Q: The target is a DUF1508 domain-containing protein from Acidithiobacillus ferrivorans: MHFSIKAIKAANKAAGQHFFDRSTMSFFQSRVCRKVTGHYFVTSERCRFDQSAKRTYTLRQVMDNGWISTVGDYGAYSTSRAAHAEAARLWDQDCLEIRQDEEADAGRWEAYTAA

The starting nanobody, numbered sequentially, is: QVQLVESGGGLVQAGDSLRLSCAASGRTSSTYSMAWFRQAPGKEREFVAAIIGKEETKYYADSVRGRFTISKDNAKNTVNLRMNSLKSEDTAIYYCAATEKRSTLRLARVDFYSYWGQGTQVTVSS

A model of the two together, with the target as the first chain:
Amino acid sequence: MHFSIKAIKAANKAAGQHFFDRSTMSFFQSRVCRKVTGHYFVTSERCRFDQSAKRTYTLRQVMDNGWISTVGDYGAYSTSRAAHAEAARLWDQDCLEIRQDEEADAGRWEAYTAA
Amino acid sequence: QVQLVESGGGLVQAGDSLRLSCAASGRTSSTYSMAWFRQAPGKEREFVAAIIGKEETKYYADSVRGRFTISKDNAKNTVNLRMNSLKSEDTAIYYCAATEKRSTLRLARVDFYSYWGQGTQVTVSS
Repeated sequence: MHFSIKAIKAANKAAGQHFFDRSTMSFFQSRVCRKVTGHYFVTSERCRFDQSAKRTYTLRQVMDNGWISTVGDYGAYSTSRAAHAEAARLWDQDCLEIRQDEEADAGRWEAYTAA
Repeated sequence: QVQLVESGGGLVQAGDSLRLSCAASGRTSSTYSMAWFRQAPGKEREFVAAIIGKEETKYYADSVRGRFTISKDNAKNTVNLRMNSLKSEDTAIYYCAATEKRSTLRLARVDFYSYWGQGTQVTVSS
């Protein structure tokens, strides 16, 4: 499945989670980075009441049902580059592990049909 | 075969903290992914948090953002859920779940998990 931010927003709306609710995004001064790595994307937020606060970055994952999870801690990254590097690492692992799950499911189906 | 037993539930007031534990026994070497779900009356089971693999990568539902922390104690084969700043909407039966499967795409799906505990009740009064 090819993801873009537009596709992620559509999937999330269809799932009814409302992750991209306008008032919540405005309150946290949230921005969505354009780069999507597989099913991972990055948001950034800034405390609107602390003038010394730097923008922090949070790694997100869109699941196959359109719901969005937070990967690791909220605001864990000081740069988008660090968050995207972890996204790339996790996506590489996920691709391997998705293939392993598919092979296990296929083996279970074969065992069922052979019996 | 893996057996999962939750503990630590109870009645607390809004704003309180609570720590749930899930003890795994049996063939625990095959539990790659472990998670917490919760179910409020009349609702479907809802994904709360998961901890995946040897790296212990953590995934959280947005509804518990910043308030809950999942962790694993490999020496005791337990997974913990520390719940801070509890709200009345956190009232539910909390279930521990585990699977040998490794996909992160399916973490919120009940049918992804092969093993389930009996659940522990958490009630948050205001």

A: Every structure and outcome here is predicted, and none is measured.

Q: The first step mutates the binder's CDR3 threonine 104 to serine. The threonine hydrogen-bonds to target Gln61 and Asp94 and rests against the latter. How does this variant fare?

A: It is predicted to fare worse, so the starting design remains the incumbent. No reliable bound arrangement emerges; losing the methyl group may cost packing in this setting.

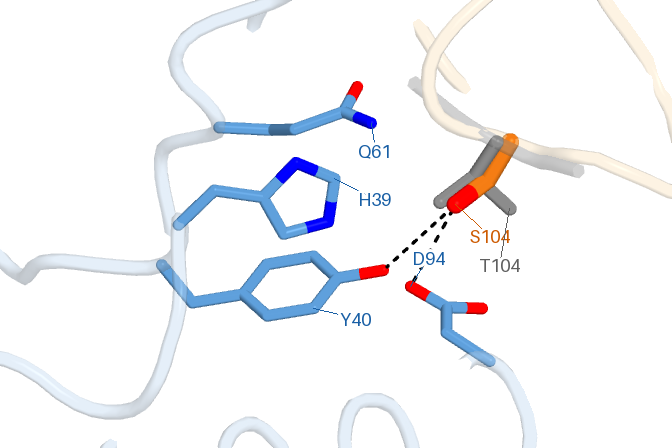
Threonine 104 to serine near target Gln61 and Asp94, with the old side chain gray, the new orange and target residues blue. In every panel, a dashed line is a polar contact in that particular model; the discussion ignores those that don't recur across predictions.

Q: Next come threonine 104 to serine, alanine 108 to glycine and arginine 109 to asparagine, all in CDR3. Ala108 touches target Met63, and Arg109 forms a salt bridge with target Asp64. Claim: this variant binds better. Agree or disagree?

A: Agree, it is predicted to bind better and becomes the incumbent. Ser104 keeps threonine's hydrogen bonds, Gly108 grazes target Met63 and Asn65, and Asn109 hydrogen-bonds to target Asp64. Since serine alone hurts, one or both companion mutations probably supply the benefit.

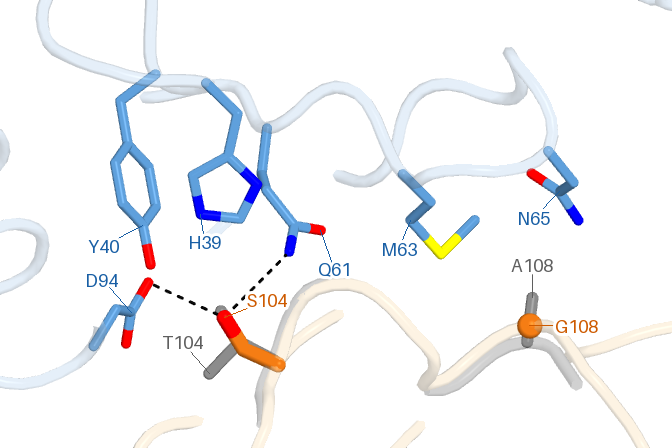
Threonine 104 to serine and alanine 108 to glycine, near target Gln61, Met63 and Asp94.

Q: Binder Leu105 touches target His39 and shares a backbone hydrogen bond with target Asp64. Do leucine 105 to methionine, glycine 108 to serine and asparagine 109 to tyrosine strengthen the hold?

A: No, predicted binding gets much weaker. Met105 keeps leucine's contacts, Ser108 hydrogen-bonds to target Asn65, and Tyr109 trades its hydrogen bond to target Asp64 for packing. These contacts hardly explain so large a drop.

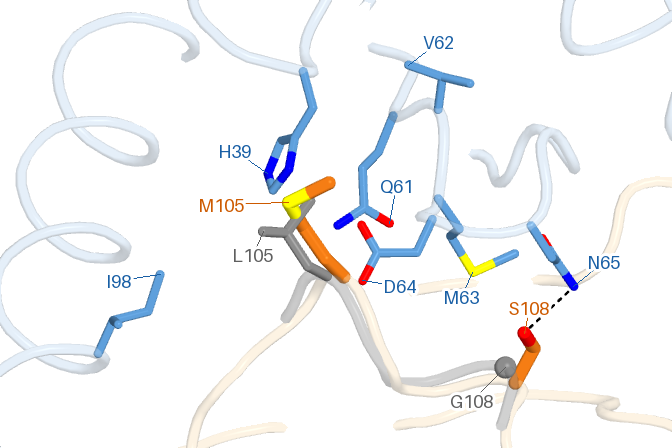
Leucine 105 to methionine and glycine 108 to serine, near target His39 and Asn65.

Q: In CDR3, Arg102 lies against target Glu97 and hydrogen-bonds to target Gln100 and Asp101. Do arginine 102 to tyrosine and serine 104 to tryptophan reduce binding?

A: Yes, modelled binding falls sharply, with no dependable placement on the target. Tryptophan may be too bulky for serine's polar niche, though either mutation could be responsible.

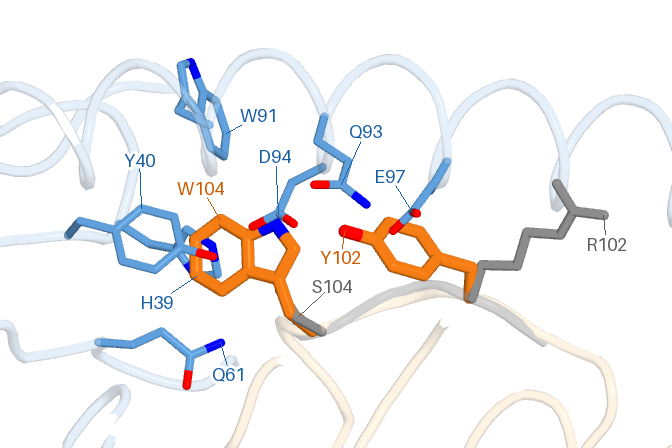
Arginine 102 to tyrosine and serine 104 to tryptophan, overlaid on the incumbent's pose near target Gln61 and Glu97.

Q: CDR1's Tyr32 hydrogen-bonds to target Glu97, while CDR3's Lys101 pairs with target Asp105 near the like-charged target Arg108. I'm curious whether tyrosine 32 to arginine and lysine 101 to tyrosine leave the target bound more firmly.

A: No, about as firmly in the prediction, so the incumbent stays. Arg32 pairs with target Asp101, and Tyr101 hydrogen-bonds to target Arg108. Lost contacts with target Arg89, Leu90 and Gln100 may offset those gains.

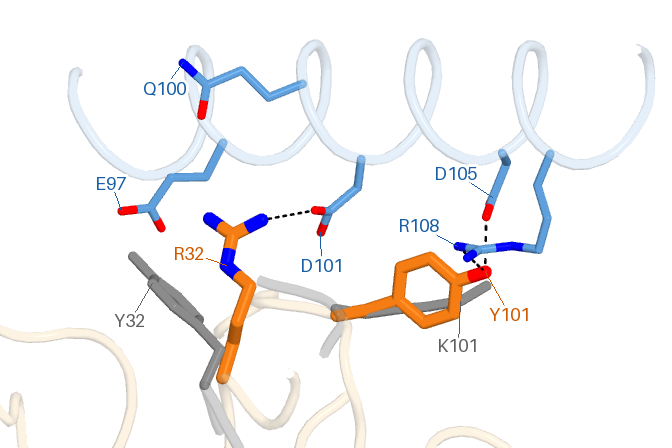
Tyrosine 32 to arginine and lysine 101 to tyrosine, near target Asp101 and Arg108.

Q: Do arginine 102 to histidine and asparagine 109 to histidine undermine what the incumbent does around target Glu97 and Asp64?

A: Yes, they severely undermine predicted binding, leaving the complex uncertain. Histidine may lack arginine's reach or asparagine's bonding geometry.

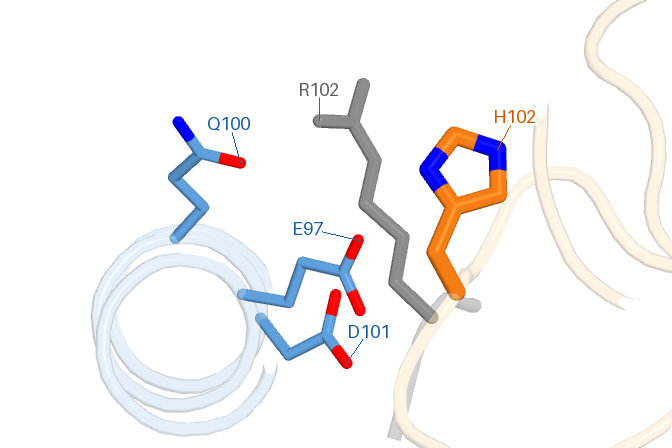
Arginine 102 to histidine, near target Glu97, Gln100 and Asp101.

Q: CDR3's Arg106 only brushes target Asp64. How does a variant with arginine 102 to histidine, leucine 105 to isoleucine and arginine 106 to glycine fare?

A: It is predicted to fare far worse, with no convincing fit. Replacing binder Arg102 again accompanies a loss, but isoleucine's branching or glycine's flexibility could also unsettle the loop.

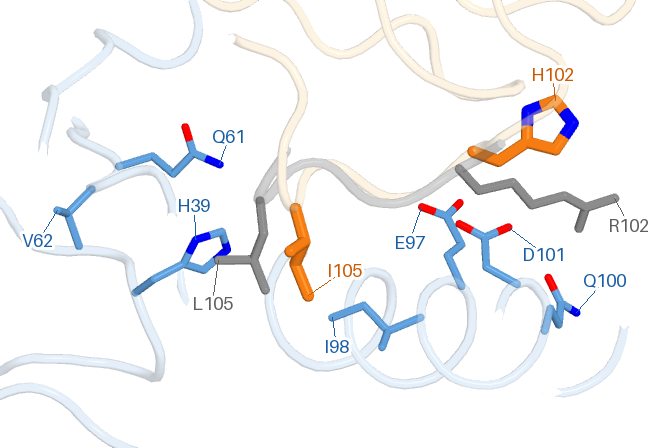
Arginine 102 to histidine and leucine 105 to isoleucine, overlaid on the incumbent's pose near target His39 and Glu97.

Q: In CDR2, Glu55 pairs with target Arg89, while Tyr59 hydrogen-bonds to target Tyr40 and leans on target Gln61 and Val71. Claim: glutamate 55 to tyrosine with tyrosine 59 to leucine makes a better binder. Agree or disagree?

A: Disagree; computed binding is far worse, and the binder's position is unclear. Removing both the charge at 55 and the aromatic ring and hydroxyl at 59 plausibly loosens CDR2.

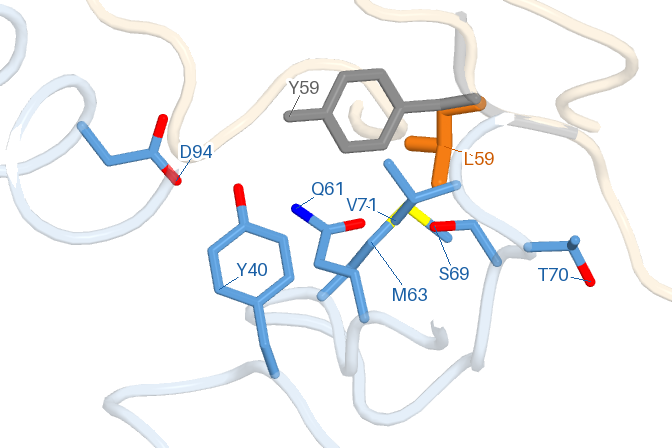
Tyrosine 59 to leucine, overlaid on the incumbent's pose near target Tyr40 and Val71.

Q: Do leucine 105 to tyrosine and arginine 106 to tyrosine, at the positions beside target His39 and Asp64, strengthen the hold?

A: Yes, predicted binding strengthens, and both mutations carry forward. Tyr105 keeps the backbone bond and spreads across target Phe3, His39, Val62, Met63 and Asp64, while Tyr106 settles against that aspartate. Broader aromatic packing seems to outweigh losses that include binder Lys101's salt bridge.

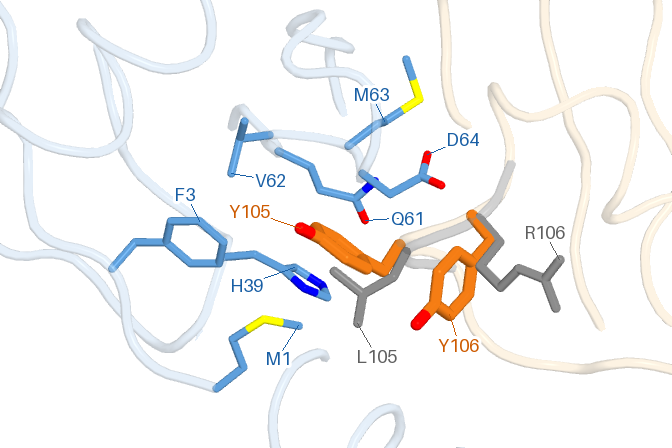
Leucine 105 to tyrosine and arginine 106 to tyrosine, near target Phe3, His39 and Asp64.

Q: Do tyrosine 59 to proline and tyrosine 106 to phenylalanine undermine the incumbent's grip around target Tyr40 and Asp64?

A: Yes, expected binding drops steeply, and no trustworthy complex forms. Proline may distort a stretch where binder Lys58 and Tyr60 bond to the target's backbone, although the hydroxyl lost at 106 could matter too.

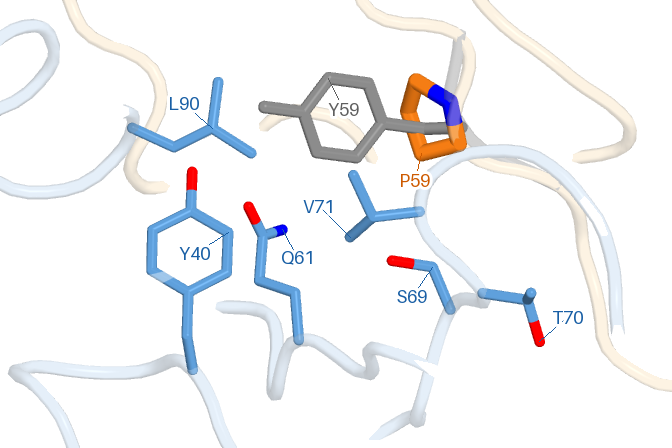
Tyrosine 59 to proline, overlaid on the incumbent's pose near target Tyr40 and Val71.

Q: I'm curious whether tyrosine 105 to phenylalanine, at the patch around target Phe3 and Val62, leaves the target bound more firmly.

A: Yes, more firmly in the prediction, making this the incumbent. Phe105 retains tyrosine's contacts and also reaches target Glu102 and Trp109. Binder Glu55 gains a hydrogen bond to target Gln93, while those to target Glu97 and Gln100 disappear. The partly hydrophobic patch probably prefers a ring without a hydroxyl.

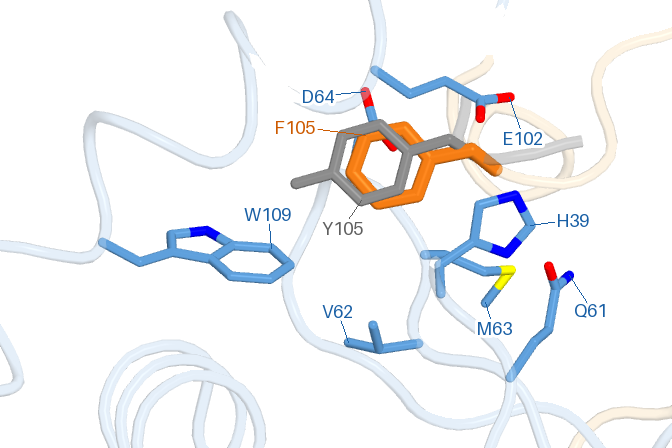
Tyrosine 105 to phenylalanine, near target His39, Glu102 and Trp109.

Q: Binder Ser104 now hydrogen-bonds to target Tyr40 and Gln61. Does serine 104 to threonine undermine the incumbent?

A: Yes, modelled binding weakens, so serine stays. Threonine adds hydrogen bonds to target His39 and Asp94, but binder Phe105 loses target Trp109 and binder Glu55 its bond to target Gln93. The methyl group may shift the loop. Threonine beats serine in the starting design, so the preference apparently depends on neighboring residues.

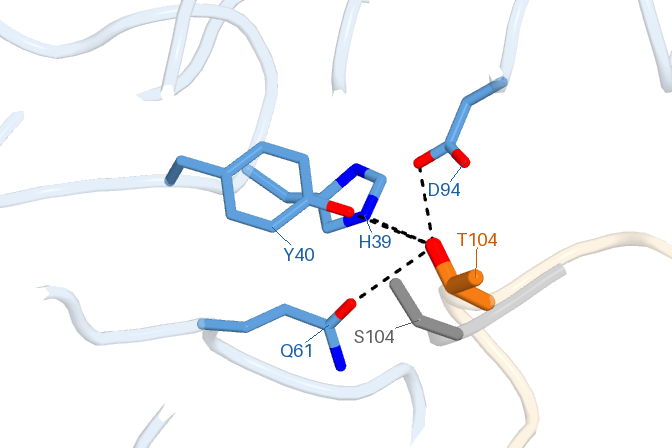
Serine 104 to threonine, near target Tyr40, Gln61 and Asp94.

Q: CDR3's Phe112 has no steady partner, whereas binder Glu55 holds target Arg89 and binder Phe105 covers its broad patch. How do glutamate 55 to arginine, phenylalanine 105 to leucine and phenylalanine 112 to tyrosine fare together?

A: They are predicted to fare far worse. Arg55 brings positive charge beside target Arg89, Leu105 packs only against target His39 and Ile98, and Tyr112 skims target Asp101. Repulsion and reduced packing are both plausible causes.

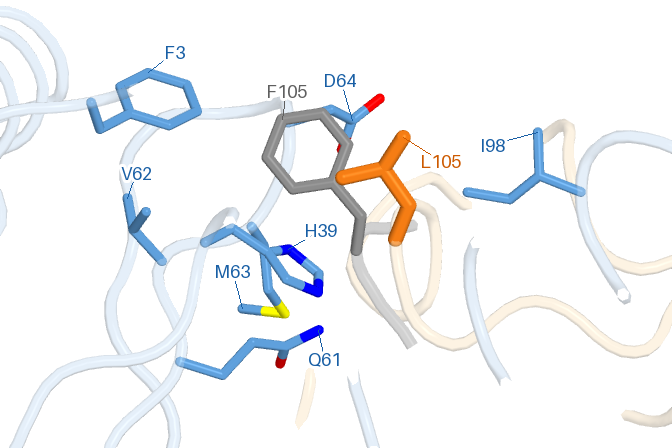
Phenylalanine 105 to leucine, near target Phe3, His39 and Ile98.

Q: CDR3's Ser103 hydrogen-bonds to target Glu102. Claim: serine 103 to asparagine with phenylalanine 105 to leucine binds better. Agree or disagree?

A: Disagree; predicted binding is much worse. Asn103 gives up that bond and touches target Ile98, while Leu105 no longer reaches target Phe3, Val62, Glu102 or Trp109. This again suggests the ring matters, though its effect is not isolated.

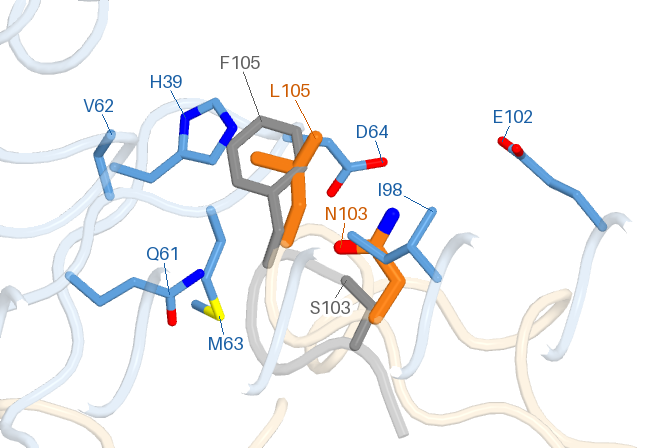
Serine 103 to asparagine and phenylalanine 105 to leucine, near target His39, Ile98 and Glu102.

Q: Binder Tyr59 and Ser104 both contact target Tyr40 and Gln61. Do tyrosine 59 to arginine and serine 104 to phenylalanine strengthen the hold?

A: No, computed binding gets far weaker, with no credible bound structure. Added charge and bulk may disrupt this shared hydrogen-bonding site.

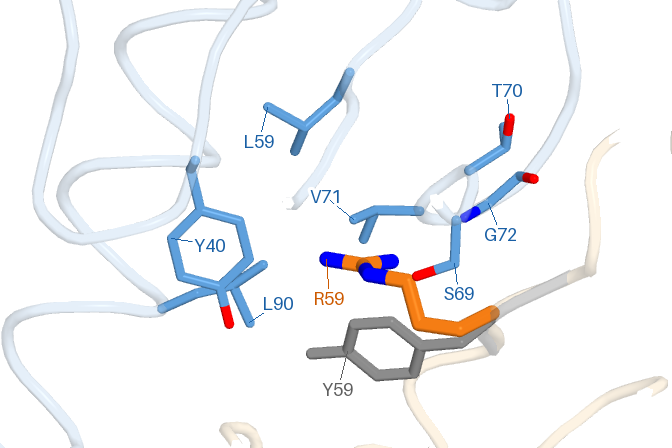
Tyrosine 59 to arginine, overlaid on the incumbent's pose near target Tyr40 and Val71.

Q: Which design is best overall?

A: The incumbent with Ser104, Phe105, Tyr106, Gly108 and Asn109, whose changes all lie in CDR3. It is predicted to bind far better than the start, through a confidently modelled interface: QVQLVESGGGLVQAGDSLRLSCAASGRTSSTYSMAWFRQAPGKEREFVAAIIGKEETKYYADSVRGRFTISKDNAKNTVNLRMNSLKSEDTAIYYCAATEKRSSFYLGNVDFYSYWGQGTQVTVSS

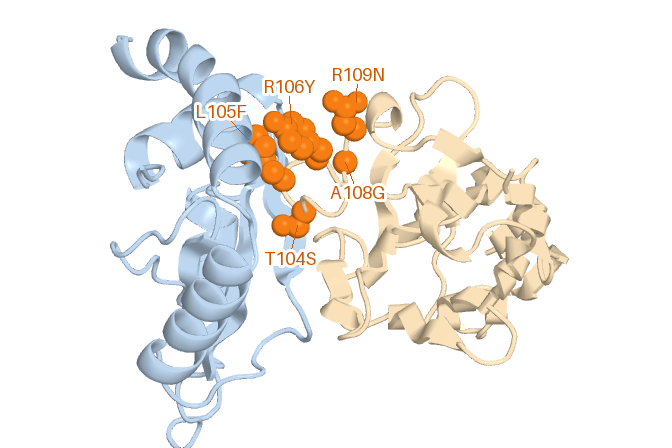
The final complex, with the target pale blue, the binder pale orange and side chains that differ from the start as orange spheres.

Q: What does this target want from a binder?

A: The predictions favor an aromatic ring at binder position 105, preferably phenylalanine, against target Phe3, His39, Val62 and Trp109. Beside it they favor a small serine at 104. The best design also uses Tyr106, Ser103 and Asn109 to hydrogen-bond to target Asp105, Glu102 and Asp64, respectively, with glycine at 108, though none of these is tested alone.

They also favor keeping binder Glu55 acidic opposite target Arg89, binder Tyr59 against target Tyr40 and Val71, and arginine at 102. Binder Lys58 and Tyr60 supply backbone pairing, and framework Asp62 a salt bridge to target Arg60. Judging from combined mutations, avoid bulk at 104, a return to leucine at 105, positive charge at 55, and replacing Tyr59 or Arg102.